Designing a minibinder against a Verrucomicrobiota mRNA interferase

Our target was an mRNA interferase from Verrucomicrobiota, with this sequence: MNPSVITKINSFEVWLADFGFIGKIRPVLILSIPQENDARNLVVVLPLTSQIRGLRGEVNIGKPKWLPKQSAVNIQGIASIDANKLVRKMGKLTDSQITNIKEKLCEYLSL

The binder started out as: QPDNLTPKERRELLRKFLQAMKDLKSGKIKGKADIDKVVDRLRREFPNGAAIIKIRETLLNIMQ

Co-folded model of the target and the binder:
Amino acid sequence: MNPSVITKINSFEVWLADFGFIGKIRPVLILSIPQENDARNLVVVLPLTSQIRGLRGEVNIGKPKWLPKQSAVNIQGIASIDANKLVRKMGKLTDSQITNIKEKLCEYLSL
Amino acid sequence: QPDNLTPKERRELLRKFLQAMKDLKSGKIKGKADIDKVVDRLRREFPNGAAIIKIRETLLNIMQ
């Protein structure tokens, strides 16, 4: 079996993606993986940013070994994209980071 | 009442919000009228006014 041909997308993984305006490749956090009822193969993502301003909706995740810079998740940039825009998996958030992201996402949505 | 939802209801509403985002992307829902239909259905199922208002605002922003 060749692992390079078997790729599964999981929630709270960070993937490099062709996201946003043309030619921009950037890390995104996976919130929702493709579902059977989706009209096409879609994910919901949060973009990462290295330009951390301390603004509402930014959730600092530090500098994991698999990222080149200090980074935050930008909840305000929430978007759905085709799963075929995902280039490669970079890593996965820790359980404590996942808990914090879920809490901040709920705050953003007034849940 | 800003938050009458149980933890289960909160997770379900979040799931429905994420699905609506996908439906906008795929074209299954289009424009403000379709967003308002989705929001009206959510309001009937989940009487949390603050979350429903924020969800509507977010879907409209994404559409633009």

Every structure and binding outcome here was predicted by computation, and none was measured.

The first variant carried S26F, and it was predicted to bind far more loosely than the starting design. S26, in the binder's first helix, had only grazed the target's A39, R40 and L42. With phenylalanine there, the binder could not be placed reliably on the target, perhaps because a ring did not fit where a small serine had. The starting design remained the template, meaning the best design so far, on which each new variant was built.

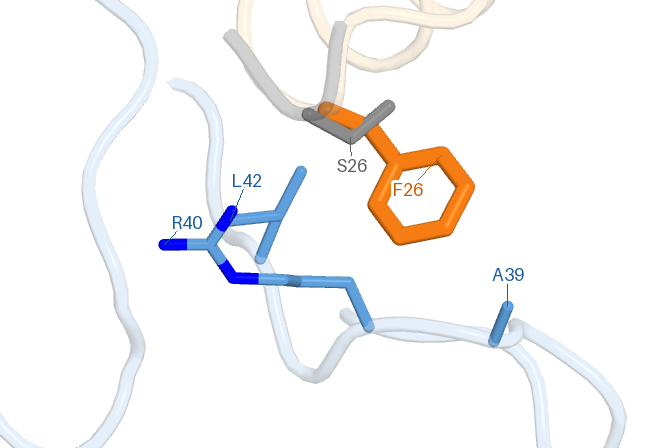
S26F beside target residues A39, R40 and L42, with the old side chain in gray, the new one in orange and the target's residues in blue. Here and below, any dashes link polar atoms that lie close in one sampled model; a bond that most other predictions lack is treated as absent in the text.

One would expect the N48A variant to bind more tightly than the template. This position lay in a binder loop, and neither asparagine nor alanine made lasting contact with the target, so the contacts did not explain the gain. N48A was carried forward.

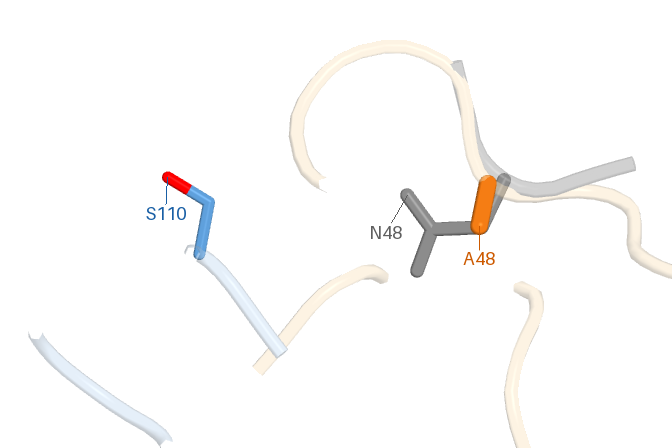
N48A, shown with target residue S110.

Predicted binding after F17M was far worse than the template's. F17, in the binder's first helix, had rested against the target's I78 and L109. Methionine kept L109 but lost I78, and a new contact between the binder's K22 and the target's D38 did not compensate. Being hydrophobic was apparently not enough here, and the broad, rigid ring may have been needed to span both target side chains. Phenylalanine stayed.

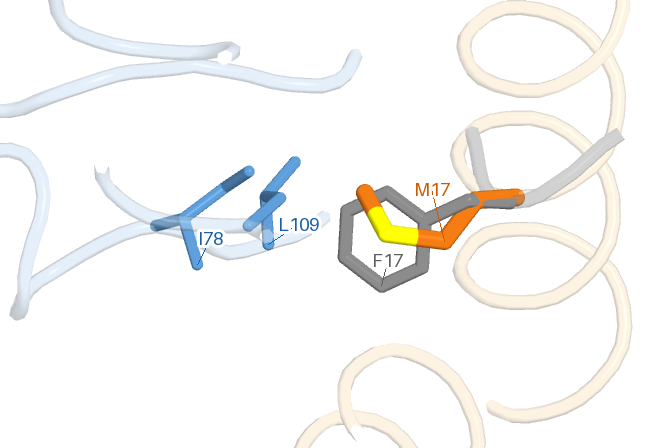
F17M with target residues I78 and L109.

For modelled binding, A50L was about neutral. In the binder's third helix, A50 had just brushed the target's S110, and the longer leucine settled against it. A small polar serine offers little greasy surface to bury, which may be why the fuller contact brought no clear benefit. The change was not kept.

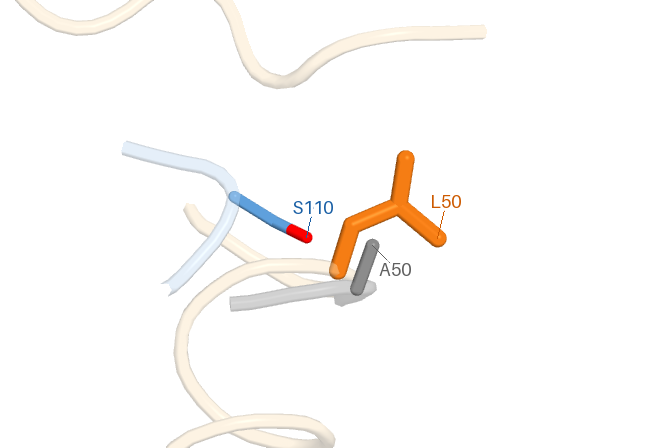
A50L with target residue S110.

It would seem that M21Y and K25Q together left predicted affinity far lower. Both positions lay in the binder's first helix. M21 had nestled among the target's V44, I78 and A79, while K25 had lain against the target's L42 and S80 and made a backbone hydrogen bond to its R40. The variant found no dependable binding position. Tyrosine may have been too bulky, or glutamine a poor substitute for lysine's long stem, but the two effects could not be separated. Both changes were dropped.

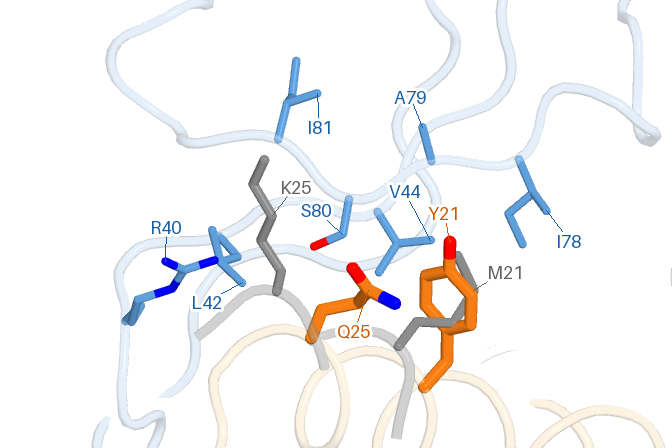
M21Y and K25Q among target residues R40, L42, V44, I78, A79, S80 and I81.

With Q1M and F17V, the binder's predicted hold loosened greatly. Position 1, at the binder's tip, had no steady contact before or after. Valine at 17 lost touch with both I78 and L109 of the target, and the binder's M21 came away from the target's A79. The binder's L18 and K54 picked up the target's L31 and S110, respectively, without rescuing it. The short valine was the likelier cause, although it was not tested alone. The template stood.

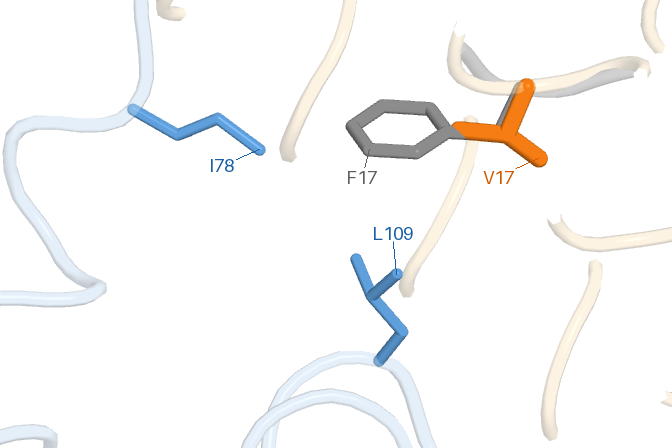
F17V with target residues I78 and L109.

As for L14Y, that variant was predicted to bind far more loosely. L14, in the binder's first helix, had sat against the target's L105 and L111. Tyrosine retained both and reached the target's L109 too, so the contacts alone did not account for the loss. A larger ring with a polar hydroxyl may have fitted poorly among those leucines. Leucine was retained.

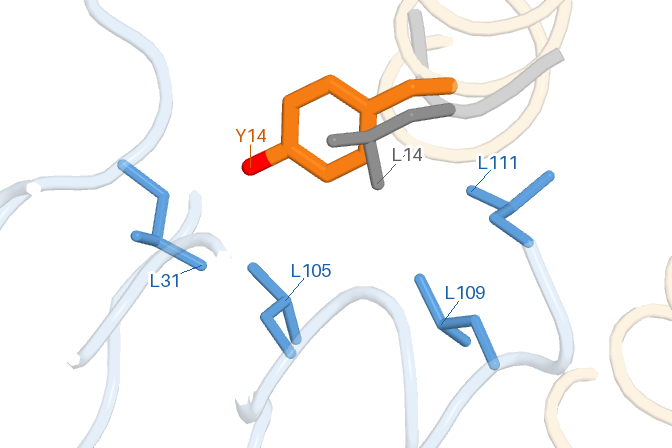
L14Y among target residues L31, L105, L109 and L111.

One would expect the F17K variant to bind far more weakly than the template. Where phenylalanine had bridged the target's I78 and L109, lysine left the whole binding arrangement uncertain. Burying a charge against hydrophobic side chains is costly, and that probably compounded the loss of the ring. The change was discarded.

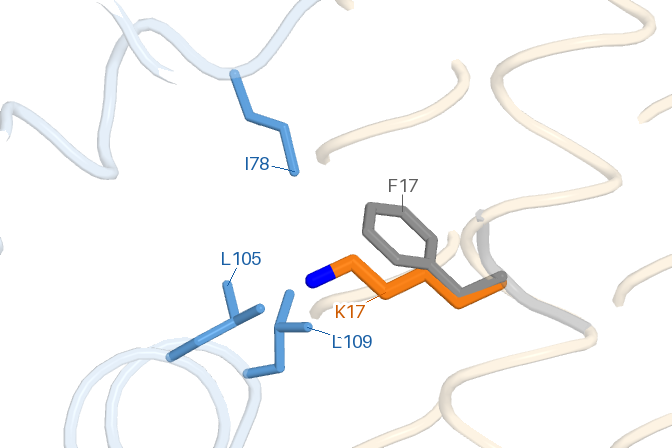
F17K laid onto the earlier design's pose, with target residues I78, L105 and L109.

Computed binding after M21N was far worse than the template's. Methionine had reached the target's V44, I78 and A79, whereas asparagine held no stable contact. A short polar amide seemed ill suited to a nonpolar patch that the longer, flexible methionine could mould itself to. The template kept M21.

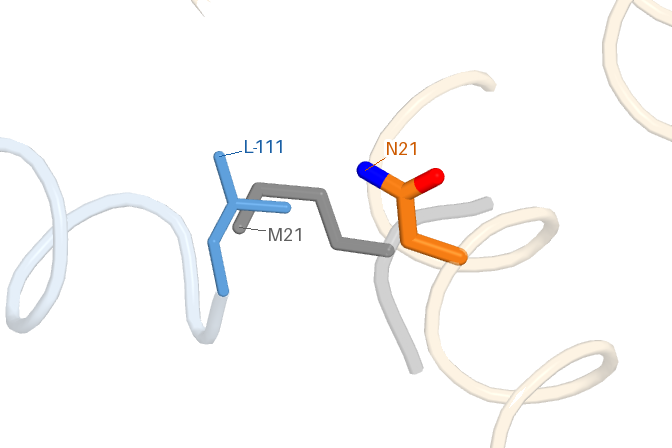
M21N, with the old binder laid onto the new pose and target residue L111 drawn.

For predicted binding, K22P was very harmful. K22, in the binder's first helix, had formed a salt bridge with the target's D38 and hydrogen bonds to its S32 and the backbone of its I33, while lying against its S32, L42 and V44. Proline kept only L42. The binder shifted, and its L18 lost the target's V44. Proline removed the charged tip and may also have distorted the helix, since its backbone cannot donate a hydrogen bond. Lysine stayed.

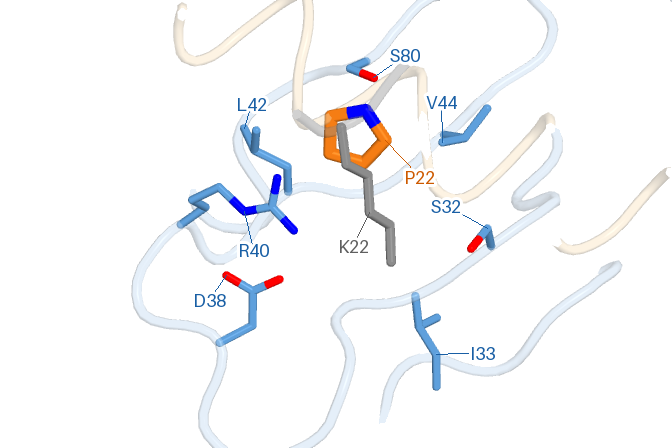
K22P with target residues S32, I33, D38, R40, L42, V44 and S80.

It would seem that F17K with K25Q left computed affinity far lower. In the template, F17 had met the target's I78 and L109, and K25 the target's R40, L42 and S80. The variant gave no trustworthy placement. Because F17K alone had done the same, this told us little about glutamine at 25. Neither change was adopted.

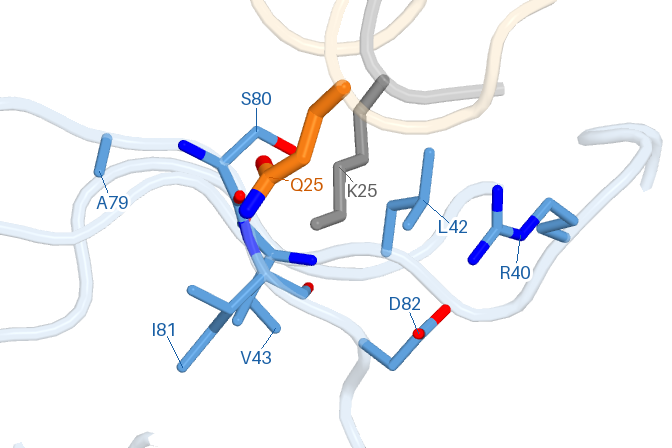
K25Q laid onto the earlier design's pose, with target residues including R40, L42 and S80.

With Q1M and L18Y, the modelled hold on the target loosened sharply. The binder's Q1 had no regular partner, but L18, in its first helix, had fitted against the target's S32 and V44. No convincing complex emerged for the variant. Crowding by tyrosine was the more plausible explanation, though the pairing left it unproven. The template was unchanged.

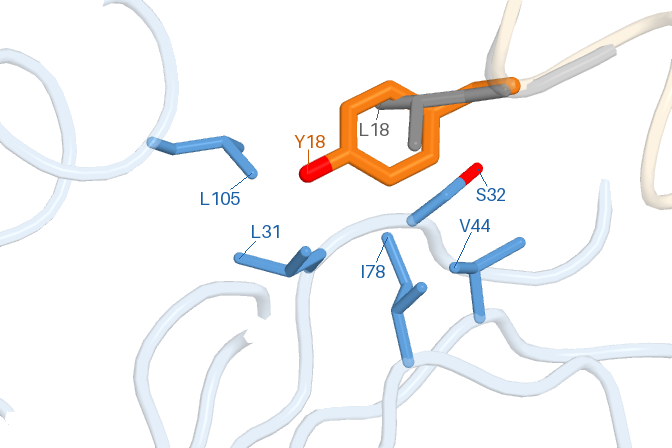
L18Y laid onto the earlier design's pose, with target residues L31, S32, V44, I78 and L105.

The variant combining F17V and K28M was predicted to bind far more loosely. In a binder loop, methionine at 28 leaned on the target's A39, which lysine had hardly reached. But valine at 17 again lost the target's I78 and L109, and the binder's M21 again lost the target's A79. Seeing the same losses alongside a different companion change strengthened the suspicion that valine was too small. Both changes were set aside.

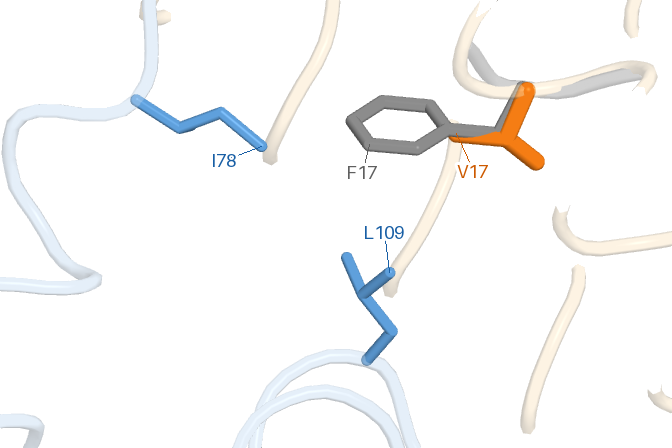
F17V, from the variant that also carried K28M, with target residues I78 and L109.

One would expect the variant with D3S and N61R to bind more tightly than the template. Neither original residue had engaged the target steadily. Serine at 3, in the binder's opening loop, now touched the target's L111, and arginine at 61, in the third helix, hydrogen-bonded to the backbone of the target's Q76. The binder's K22 also gained packing against the target's D38. Arginine's reach may have helped, as may removing a negative charge near the end of the target chain, but neither change could be credited alone. Both joined N48A in the template.

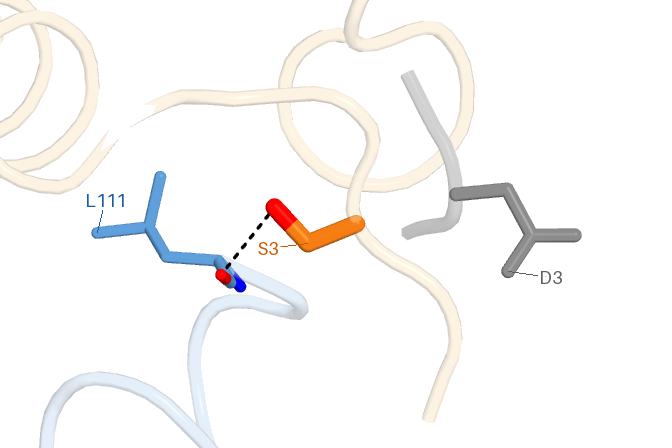
D3S with target residue L111.

Predicted binding after R10E and K22A was far worse than that of the new template. R10, in the binder's first helix, had lain against the target's C106 and L111. The binder's K22 had paired with the target's D38, hydrogen-bonded to its S32 and the backbones of I33 and L42, and run along its strand from L42 to V44. The variant could not be positioned with any certainty. Alanine could not supply that polar network, and glutamate reversed the charge at 10, so either or both may have been responsible. Neither was kept.

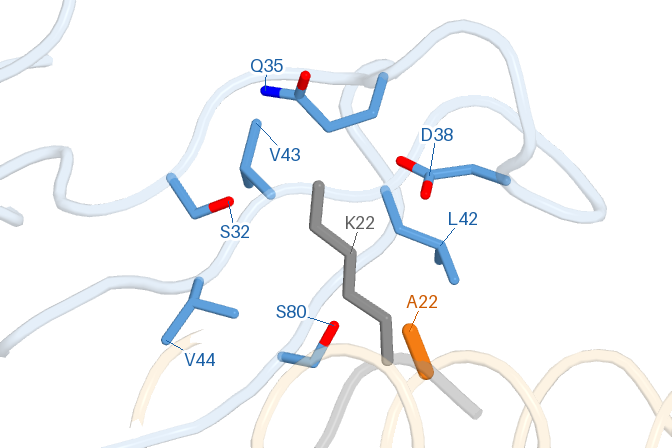
K22A laid onto the earlier design's pose, with target residues including S32, D38, L42, V43 and V44.

For computed binding, P2K made little difference. Neither proline nor lysine at this spot in the binder's opening loop stayed in contact with the target, which was consistent with a position outside the interface. The template kept proline.

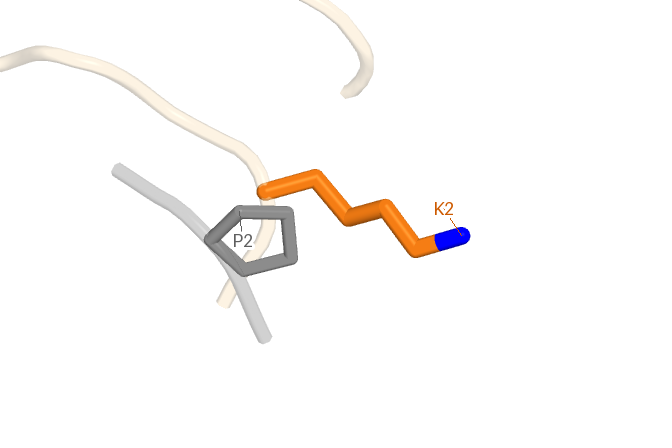
P2K, with no target residue close enough to be drawn.

It would seem that R10K and I62N left predicted affinity higher. Lysine at 10 gave up arginine's contact with the target's C106, but stayed against its L111 and added a hydrogen bond to that residue's backbone. In the binder's third helix, I62 had only skimmed the target's I78, whereas asparagine hydrogen-bonded to its backbone. Meanwhile, the binder's L14 lost the target's L111, and the binder's M21 lost the target's V44. The new hydrogen bonds may have outweighed the lost packing, although their separate contributions were unknown. Both changes were kept.

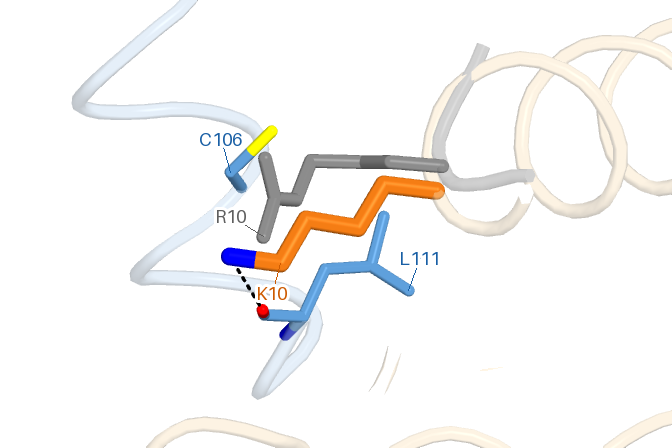
R10K with target residues C106 and L111.

That variant was the best design overall, carrying D3S, R10K, N48A, N61R and I62N. It was predicted to bind far better than the starting design, and its interface was modelled with confidence. In this complex, the binder's R61 hydrogen-bonded to the target's Y108 instead of Q76.

Its sequence was: QPSNLTPKEKRELLRKFLQAMKDLKSGKIKGKADIDKVVDRLRREFPAGAAIIKIRETLLRNMQ

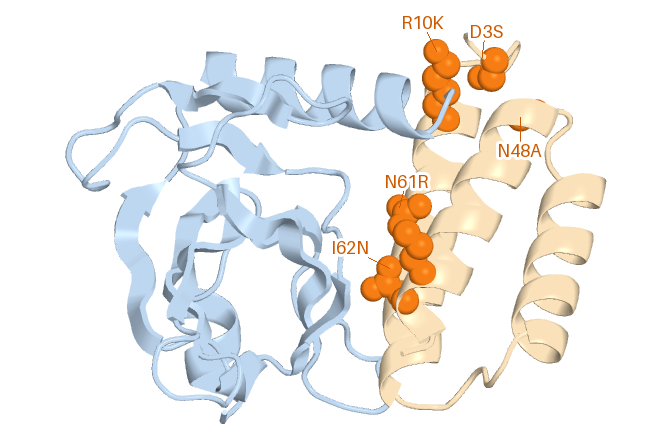
The whole final complex, with the target in pale blue, the binder in pale orange and the side chains that differ from the start as orange spheres.

So what did this target want from a binder? The predictions favored a hydrophobic face on the binder's first helix, with phenylalanine at 17 spanning the target's I78 and L109, methionine at 21 against its I78 and A79, and leucine at 14 against its L105. Leucine at 18 also seemed preferred, on less direct evidence. Beside that face, they favored lysine at 22, whose stem and charged tip engaged the target's S32, I33, D38 and nearby strand. The binder's K25 also sat in the interface, but was never changed alone.

Around this core, the predictions favored alanine at binder position 48, for no evident reason, and two pairs of residues: serine at 3 with arginine at 61, and lysine at 10 with asparagine at 62. Those pairs brought hydrogen bonds, often to the target's backbone. The things to avoid in the binder, by the same predictions, were losing the ring at 17, a short polar residue at 21, proline at 22, and bulky aromatics at 14 and 26, and possibly at 18 and 21.